The residue to keep your eye on is a tryptophan. It sits on a helix of the target, with a phenylalanine one turn further along, and together they give a small protein something broad and greasy to press against. The target is the YafQ family toxin from Muribacter muris, the toxin half of a bacterial toxin-antitoxin pair. Everything here, structures and binding effects alike, was computed, and nothing was measured at the bench.

The target sequence reads: MKGIAPTKDFKRDCAKLGVEIITSKEWGEVFSCLRQGQALPVQYKDHALKNSLRGYRDCHIFSDLVLIYKIENNILYLIRVSSHSDIFG
The 92-residue binder we started from reads: QQAELLRMKRGLLLRPRNLRARSSTLSAETLREVLEEEREEYDEQEEEIDRLLEEAADEKSYPLKAMFAIIVIVVEFIFEELEEAAERKARA

Modelled complex:
């Protein structure tokens, strides 16, 4: 898919996740909205990041599963998908 | 049909992960042979799922398509890691 650019860190994060997470309803819904350029439902707490992470967005697929992403020039950049502590320390 | 597609997608993820879990106990030659077989089966299953998703092209299929795209990315990453591991074993 030419519209998706995952980082190696994102791929590595995914490879650690359980199969039940990657095949969950919430997972499918979040990535479907992002691929289509649609607003995420409010439950996913999608918001812009600030300062050093300006231009990136943060959403919560689950309470402790955070997706860091960016949409630029119609490309969906997938940066990280891990716990809050893994991403922000 | 969605439940069946979901089961097929789980299978796509499980086989490479299971191979990764046991790969350290395999010789370079055995790992390479198993990986070649697993990649061939993966390619066949991927094509079948892709065909089924194209047949079901409606809004209900969009989450499944998005999920499948990420599954492909993850499985390819795992195969690349295992190919590199087999290469390292062969050089040792």
């Amino acid at each position: 898919m030419k519209g998706i650019a995952p980082t190696k860190d994102f791929k590595r994060d995914c490879a650690k996740l359980g199969v039940e997470i990657i095949t969950s309803k919430e997972w499918g819904e979040v990535f479907s909205c992002l691929r289509q350029g649609q607003a995420l439902p409010v439950q996913y707490k999608d918001h812009a990041l600030k300062n050093s992470l300006r231009g990136y967005r943060d959403c919560h697929i689950f309470s402790d599963l955070v997706l860091i992403y960016k949409i630029e020039n119609n490309i969906l950049y997938l940066i990280r998908v891990s716990s809050h502590s893994d991403i922000f320390g | 049909q969605q439940a069946e597609l979901l089961r097929m997608k789980r299978g796509l993820l499980l086989r490479p992960r299971n191979l990764r879990a046991r790969s350290s106990t395999l010789s370079a030659e055995t790992l390479r042979e198993v990986l070649e077989e697993e990649r061939e089966e993966y390619d066949e299953q991927e094509e079948e799922i892709d065909r089924l998703l194209e047949e079901a092209a409606d809004e209900k299929s969009y989450p499944l398509k998005a999920m499948f795209a990420i599954i492909v990315i993850v499985v390819e990453f795992i195969f690349e890691e295992l190919e590199e591991a087999a290469e390292r074993k062969a050089r040792a």

The tryptophan is Trp27 and its neighbor is Phe31. In the starting model, the binder's third helix covered them with Ile70, while Ala66 touched Phe31 and Ser32. Further along that helix, Val74 met the target's Cys14 and Ala15, and Phe77 lay across Lys8, Lys11, Arg12 and Ala15. The binder's first helix brought Leu13 and Leu14 to the target's Val19. So the site was a greasy center with charged residues around it.

Round one made three substitutions: Leu13→Ala, Leu14→Glu and Ile73→Met. Together they likely made a far looser binder than the starting design. Leu13 had packed on Val19 and Ile22, Leu14 on Val19, and Ile73 on Pro6 and Lys11. The variant's pose was too uncertain to read new contacts. A plausible reason is that Glu14 put a charge where a greasy side chain had been, though the three were never separated. The starting design remained the working design.

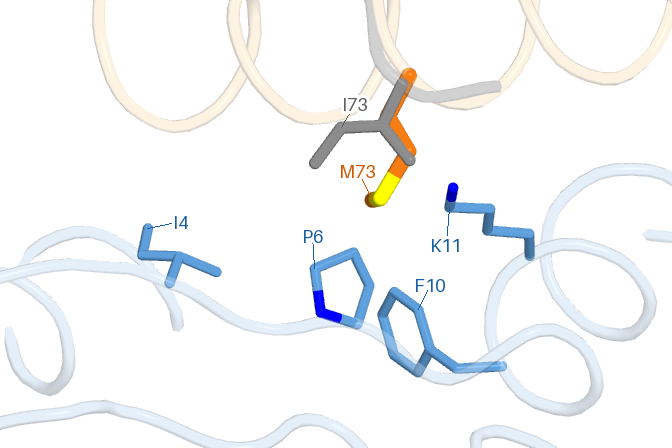
Close-up of Ile73→Met near the target's Ile4, Pro6, Phe10 and Lys11, with the old side chain in gray, the new one in orange and target residues in blue. Dashes in these pictures mark polar contacts in a single prediction; a bond that most other predictions lack is treated as absent in the text.

Round two brought Arg17→Phe, Arg20→Trp and Tyr62→Gln. This mutant should bind the target about as the working design did. Arg17 had hydrogen-bonded to the backbone of Cys14, Ala15 and Leu17, and Arg20 to that of Ala15. Phe17 packed on Ala15, Gly18 and Val19 instead, Trp20 packed on Ala15, and Gln62 stayed on Gln36. Lys65 lost its backbone hydrogen bond to Arg35. Perhaps the new aromatic contacts paid for the lost hydrogen bonds. None of the three was carried forward.

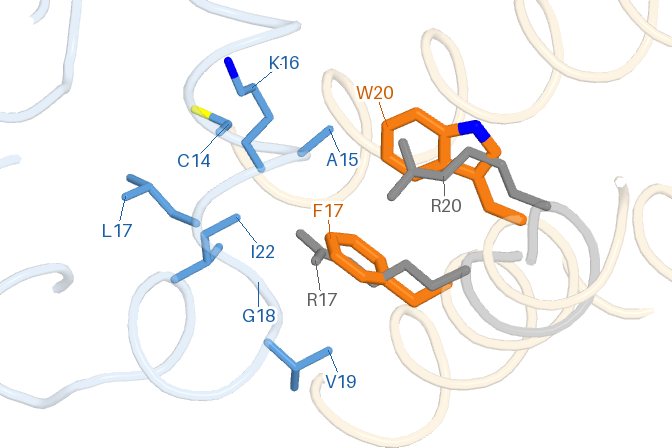
Close-up of Arg17→Phe and Arg20→Trp beside the target's Cys14, Ala15, Leu17 and Val19.

In round three the substitutions were Leu13→Tyr, Met67→Ser and Ile70→Pro. With these adopted, the binder was predicted to hold the target far more loosely. Leu13 had covered Val19 and Ile22, Met67 had touched Thr23, and Ile70 had packed on Trp27 and Phe31. The new pose could not be trusted. Proline is a poor fit inside a helix, so Pro70 may have disturbed the binder itself. The working design stood.

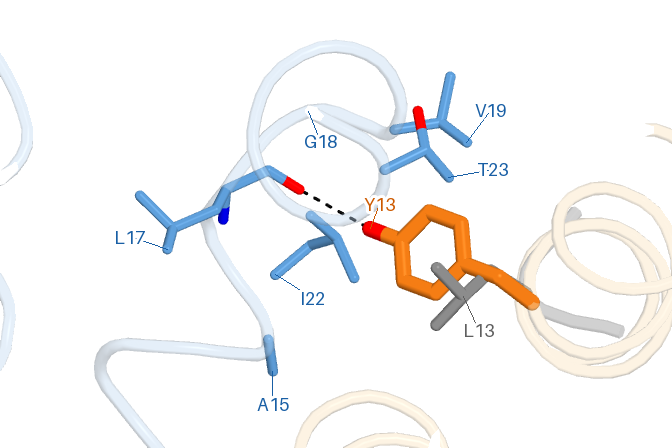
Close-up of Leu13→Tyr near the target's Val19, Ile22 and Thr23.

Round four combined Arg10→Lys, Arg17→Met and Phe77→Tyr. Think of the set as a predicted upgrade to binding, and all three were carried forward. Lys10 kept Arg10's packing on Val19 and Thr23, and formed a salt bridge with Glu20 in place of a hydrogen bond to Thr23. Met17 gave up the backbone hydrogen bonds and made only marginal contact. Tyr77 kept every neighbor Phe77 had: Lys8, Lys11, Arg12 and Ala15. The opposite charges of Lys10 and Glu20 may have helped, but no variant isolated that change.

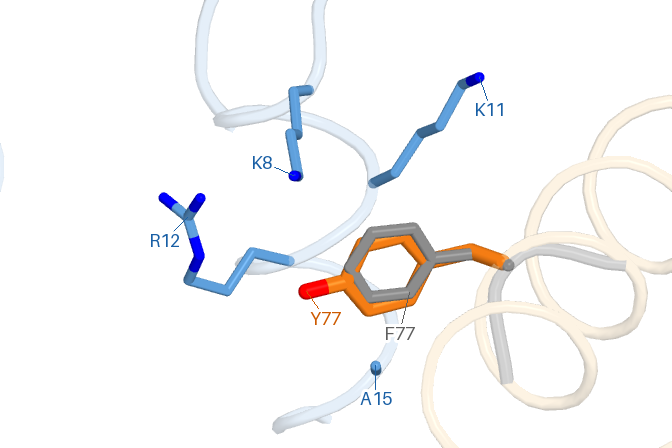
Close-up of Phe77→Tyr against the target's Lys8, Lys11, Arg12 and Ala15.

Round five tried Tyr62→Asn, Ala66→Leu and Ile70→Asn. The combination likely made a far looser binder than the new working design. Tyr62 had packed on Gln36, Ala66 on Phe31 and Ser32, and Ile70 on Trp27 and Phe31. No dependable pose came back. Asn70 would have set a polar amide against two aromatic rings, a likely part of the trouble. None was kept.

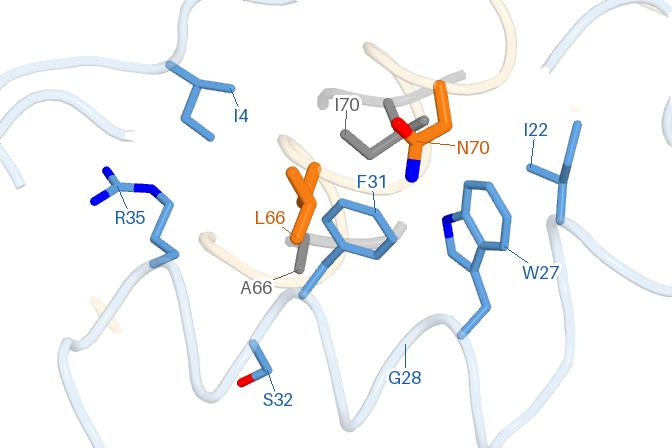
Close-up of Ala66→Leu and Ile70→Asn near the target's Trp27, Phe31, Ser32 and Arg35.

Round six introduced Met67→Tyr, Ala69→Trp and Tyr77→Trp. This mutant should bind the target far less avidly than the working design. Met67 had packed on Thr23, Ala69 had only grazed Arg35, and Tyr77 had covered Lys8, Lys11, Arg12 and Ala15. The replacements had no reliable placement. Three larger aromatic side chains on one helix may simply have been too much bulk. The working design was unchanged.

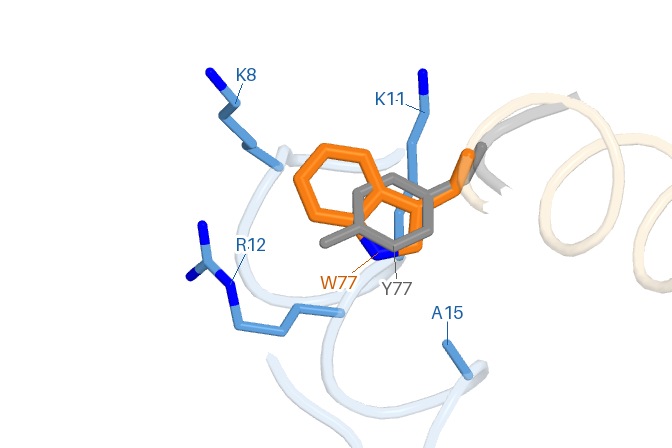
Close-up of Tyr77→Trp near the target's Lys8, Lys11, Arg12 and Ala15.

Round seven held Leu13→Lys, Tyr62→Leu and Ile78→Glu. With these in place, the binder was predicted to grip the target far more loosely. Lys13 still lay on Val19 and Ile22, while Leu62 kept only slight contact with Ser32 and Gln36. Glu78 packed on Ala15, which Ile78 had scarcely met. Ile71 gained Ile22, but Arg20 lost both its packing on Ala15 and its hydrogen bond to that residue's backbone. Charged side chains against nonpolar neighbors are the likeliest problem. All three were dropped.

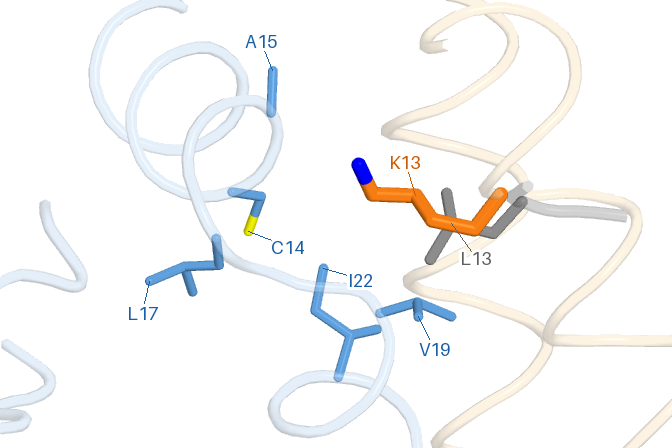
Close-up of Leu13→Lys near the target's Ala15, Val19 and Ile22.

Round eight paired Tyr62→Glu and Pro63→Glu with Tyr77→Gly. Think of this set as a large predicted downgrade to binding. Glu62 lost its hold on Gln36. Pro63 had packed on Gly28, but Glu63 only skimmed Ser32 and Gln36. Gly77 kept a trace of contact with Lys11 and Ala15. Lys10 lost its salt bridge with Glu20, and Lys65 its backbone hydrogen bond to Arg35. New contacts from Met17, Ala66 and Ile70 did not make up for it. Glycine has no side chain to replace the tyrosine ring, which probably mattered. The working design stayed put.

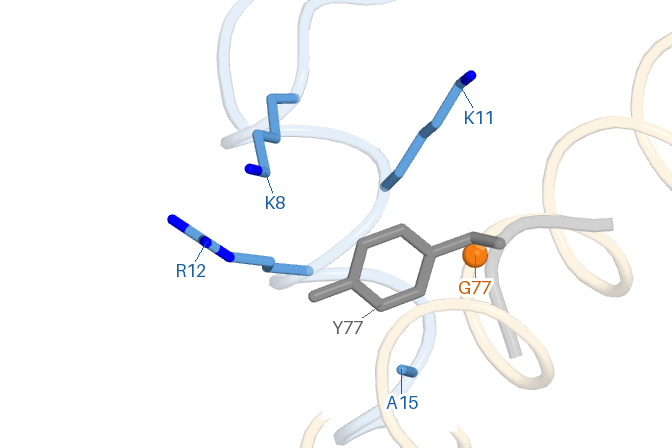
Close-up of Tyr77→Gly near the target's Lys8, Lys11, Arg12 and Ala15.

Round nine made the substitutions Leu14→Val, Ala66→Ser and Val74→Gln. They likely made the binder far looser than the working design. Before the change, Leu14 packed on Val19, Ala66 on Phe31 and Ser32, and Val74 on Cys14 and Ala15. Afterward the pose was not dependable. Gln74 is longer and more polar than valine, which may suit that small patch poorly. Nothing was carried forward.

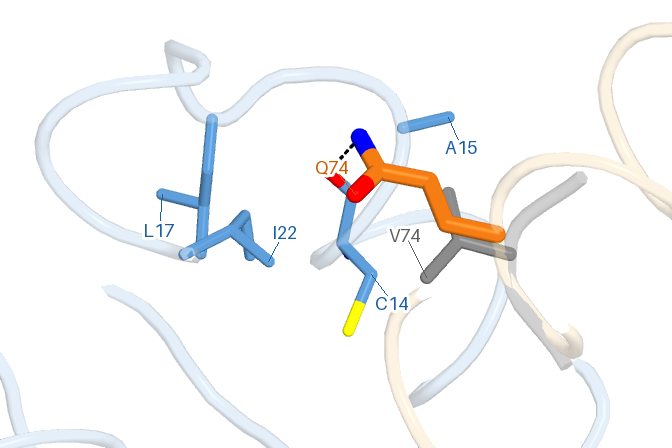
Close-up of Val74→Gln near the target's Cys14, Ala15 and Ile22.

Round ten joined Leu6→Asp, Pro63→His and Ala66→Trp. This mutant should bind the target far less avidly than the working design. Asp6 lost Leu6's contact with Thr23. His63 left Gly28 but packed on Ser32 and hydrogen-bonded to it. Trp66 gave up Phe31 and Ser32 for Ile4 and Arg35, and Lys65 lost its backbone hydrogen bond to Arg35. The jump in size from alanine to tryptophan may have forced that shift. The working design held its place.

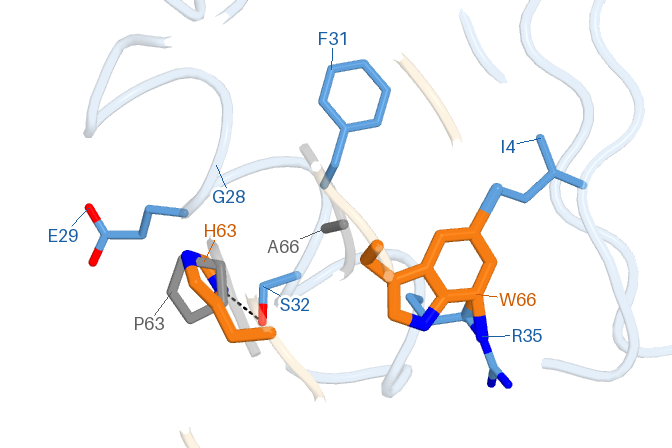
Close-up of Ala66→Trp and Pro63→His near the target's Ile4, Gly28, Phe31, Ser32 and Arg35.

Round eleven offered Tyr62→Glu, Met67→Ile and Val74→Thr. With them adopted, the binder was predicted to hold the target about as before. Glu62 packed on Ser32 and Gln36 and formed a salt bridge with Arg35. Ile67 touched Thr23 and Gly28, and Thr74 stayed on Cys14 and Ala15. Ile70 picked up Phe10, while Arg20 lost its packing on Ala15. These exchanges may roughly have balanced. The three were not kept.

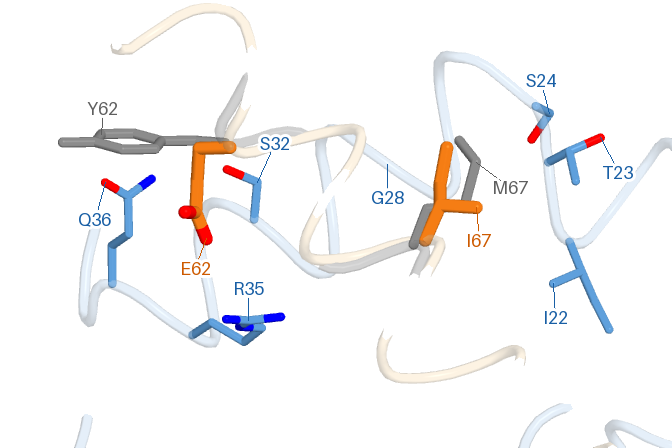
Close-up of Met67→Ile and Tyr62→Glu near the target's Thr23, Gly28, Ser32, Arg35 and Gln36.

Round twelve set Tyr62→Trp beside Ile70→Thr and Ile78→Leu. Think of the trio as neutral for predicted binding. Trp62 packed on Arg35 and Gln36 and hydrogen-bonded to Gln36. Thr70 still packed on Trp27 and Phe31, and added a hydrogen bond to Trp27. Leu78 met Ala15 as faintly as Ile78 had. Met67 gained Gly28, but Arg20 lost its packing on Ala15 and Lys65 its bond to Arg35. Thr70 probably got by because it kept both aromatic contacts. The working design remained as it was.

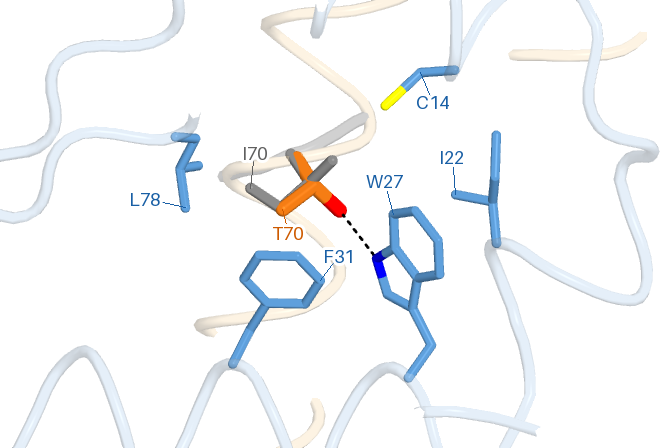
Close-up of Ile70→Thr near the target's Ile22, Trp27 and Phe31.

Round thirteen took Arg20→Gln, Tyr62→Glu and Lys89→Ile. Together they likely made the binder neither tighter nor looser. Gln20 lost the hydrogen bond to Ala15's backbone and scarcely met that residue. Glu62 again paired with Arg35 and kept Gln36. Residue 89 had no steady target contact before or after. Met17 gained Ala15, and the binder's Glu81 formed a salt bridge with Lys8. The added charge pairs may have offset the loss at position 20. None moved forward.

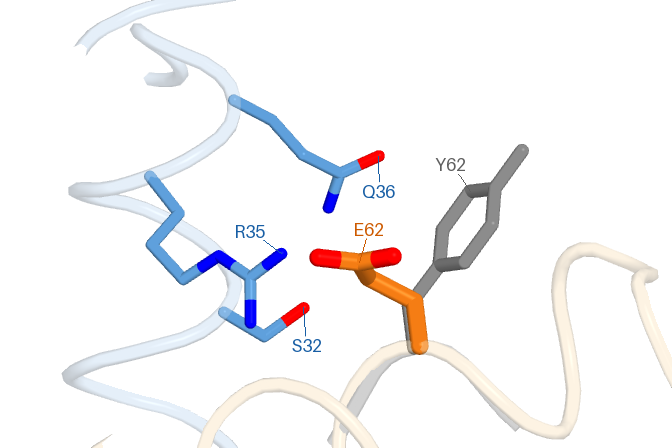
Close-up of Tyr62→Glu near the target's Ser32, Arg35 and Gln36.

Round fourteen contained Ala57→Ser, Pro63→Gln and Lys65→Arg. This mutant should bind the target less avidly than the working design, by a plain margin. Yet Gln63 kept Gly28 and added Glu29 and Ser32, and Arg65 preserved the backbone hydrogen bond to Arg35. Residue 57 had no steady contact either way. The contacts do not explain this result. The working design was retained.

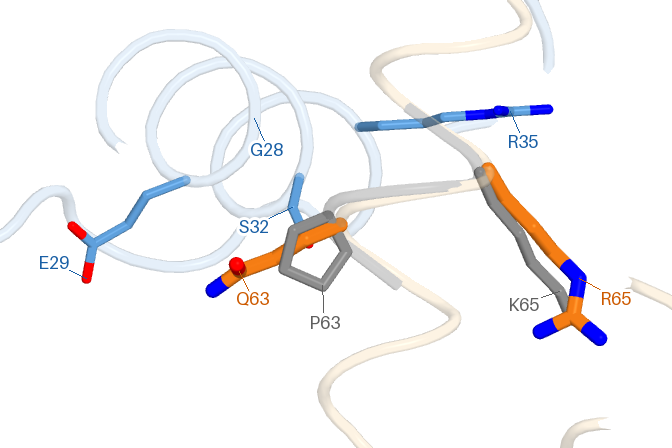
Close-up of Pro63→Gln and Lys65→Arg near the target's Gly28, Glu29, Ser32 and Arg35.

Round fifteen reunited Arg20→Gln and Tyr62→Glu, now with Val74→Thr. With all three in place, predicted binding was about as before. Gln20 again lost the hydrogen bond, Glu62 again paired with Arg35, and Thr74 kept Cys14 and Ala15. Ile70 also gained Phe10. Threonine is close to valine in size, which may be why position 74 accepted it. The set was left behind.

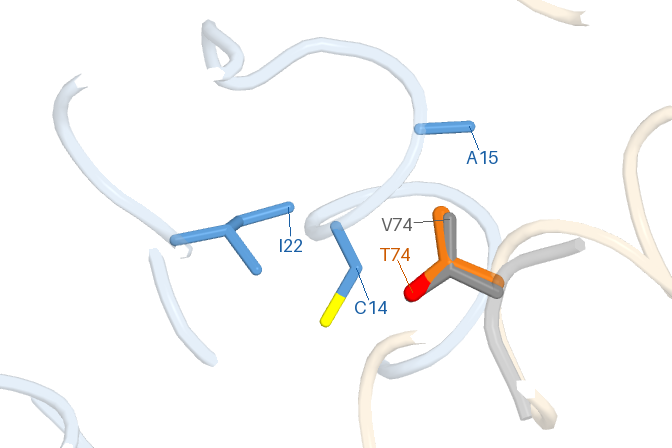
Close-up of Val74→Thr near the target's Cys14, Ala15 and Ile22.

Round sixteen comprised Glu46→Lys, Ala69→Ile and Val74→Thr. Think of it as a predicted upgrade to binding, and all three joined the working design. Ile69 packed on Ile4 and Arg35, where Ala69 had only brushed Arg35. Thr74 held its usual neighbors, and residue 46 had no steady target contact. Ile70 gained Phe10 and Ile71 gained Ile22, though Arg20's packing on Ala15 and Lys65's bond to Arg35 were lost. The larger greasy side chain at 69 is a reasonable explanation, but not an isolated one.

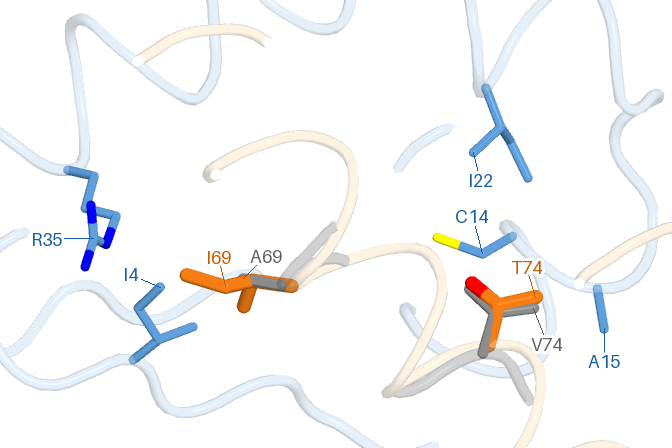
Close-up of Val74→Thr and Ala69→Ile near the target's Ile4, Cys14, Ala15 and Arg35.

Round seventeen put Tyr62→Phe together with Ile70→Asp and Ile71→Asp. The result was likely a far looser binder than the working design. Tyr62 had packed on Gln36, Ile70 on Phe10, Trp27 and Phe31, and Ile71 on Ile22. The variant gave no pose worth interpreting. Two acids in place of two greasy side chains are the probable culprits. All three were discarded.

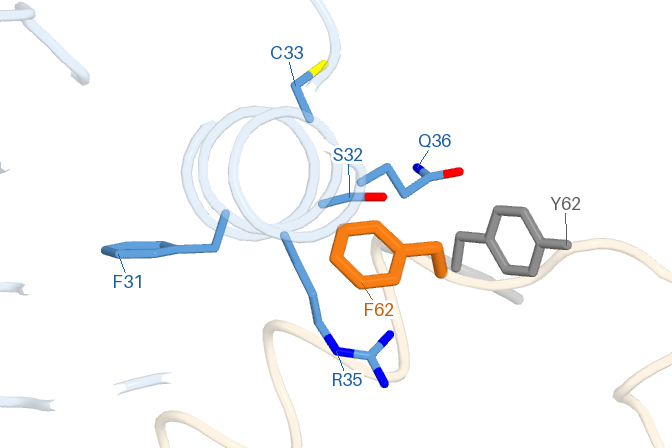
Close-up of Tyr62→Phe, with the variant laid onto the earlier design's pose, near the target's Phe31, Ser32, Arg35 and Gln36.

Round eighteen grouped Asp50→Glu, Tyr62→Glu and Pro63→Glu. This mutant should bind the target much as the working design did. Glu62 made its salt bridge with Arg35 and kept Gln36. Glu63 packed on Gly28, Glu29 and Ser32, but its charge sat close to the like charge of Glu29. Residue 50 had no steady target contact. The attraction at Arg35 and the repulsion at Glu29 may have canceled. None was adopted.

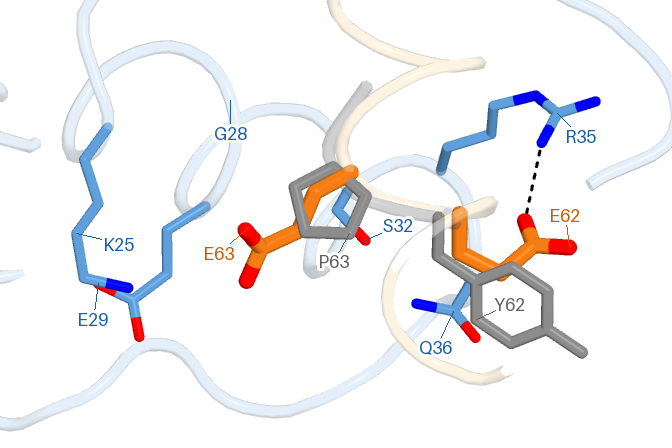
Close-up of Pro63→Glu and Tyr62→Glu near the target's Gly28, Glu29, Ser32, Arg35 and Gln36.

The best design overall was therefore the one from round sixteen, predicted to bind far better than the start. It carries Arg10→Lys, Arg17→Met, Glu46→Lys, Ala69→Ile, Val74→Thr and Phe77→Tyr.

The final binder sequence reads: QQAELLRMKKGLLLRPMNLRARSSTLSAETLREVLEEEREEYDEQKEEIDRLLEEAADEKSYPLKAMFIIIVITVEYIFEELEEAAERKARA

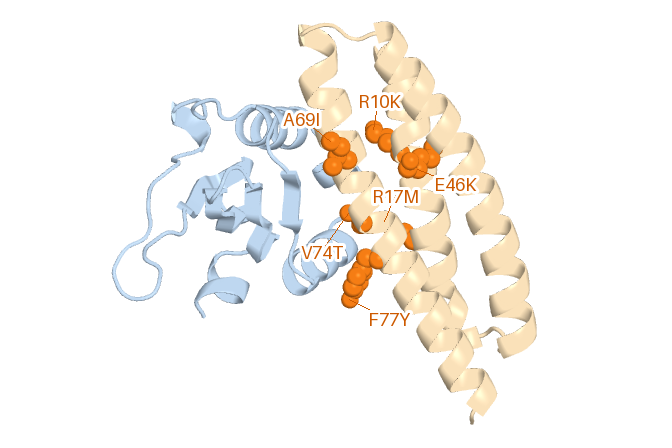
The whole final complex, with the target in pale blue, the binder in pale orange and the side chains that differ from the start as orange spheres.

So what does this target want from a binder? The predictions favor a greasy side chain at 70, against Phe10, Trp27 and Phe31. Threonine was tolerated there, while proline, asparagine and aspartate all appeared in sets that failed badly. Leucines at 13 and 14 look worth keeping for Val19, since every set that changed either one fared far worse. Leu6, Ile71 and Ile73 deserve the same caution, on the evidence of a single set each.

Size matters as well. Position 66 favors alanine, because leucine, serine and tryptophan all came in heavily losing sets. Position 69 seems to welcome isoleucine, but tryptophan came in a losing set. Position 74 accepts valine or threonine, with glutamine a poor prospect. At 77, a tyrosine or phenylalanine ring suits the mixed patch of Lys8, Lys11, Arg12 and Ala15, while tryptophan and glycine both came in losing sets.

Around the edge there is more freedom. Lysine at 10 can pair with Glu20, and glutamate at 62 can pair with Arg35, though that pairing never brought a predicted gain. Position 20 could lose its hydrogen bond without a clear predicted cost. Proline at 63 is the safer choice, since none of its replacements improved the prediction. Because substitutions always came in threes, treat these as well-grounded leads, not as verdicts on single residues. Above all, the predictions favor keeping the center greasy and well fitted, keeping charge out of it, and placing charge at the edge where an opposite partner waits.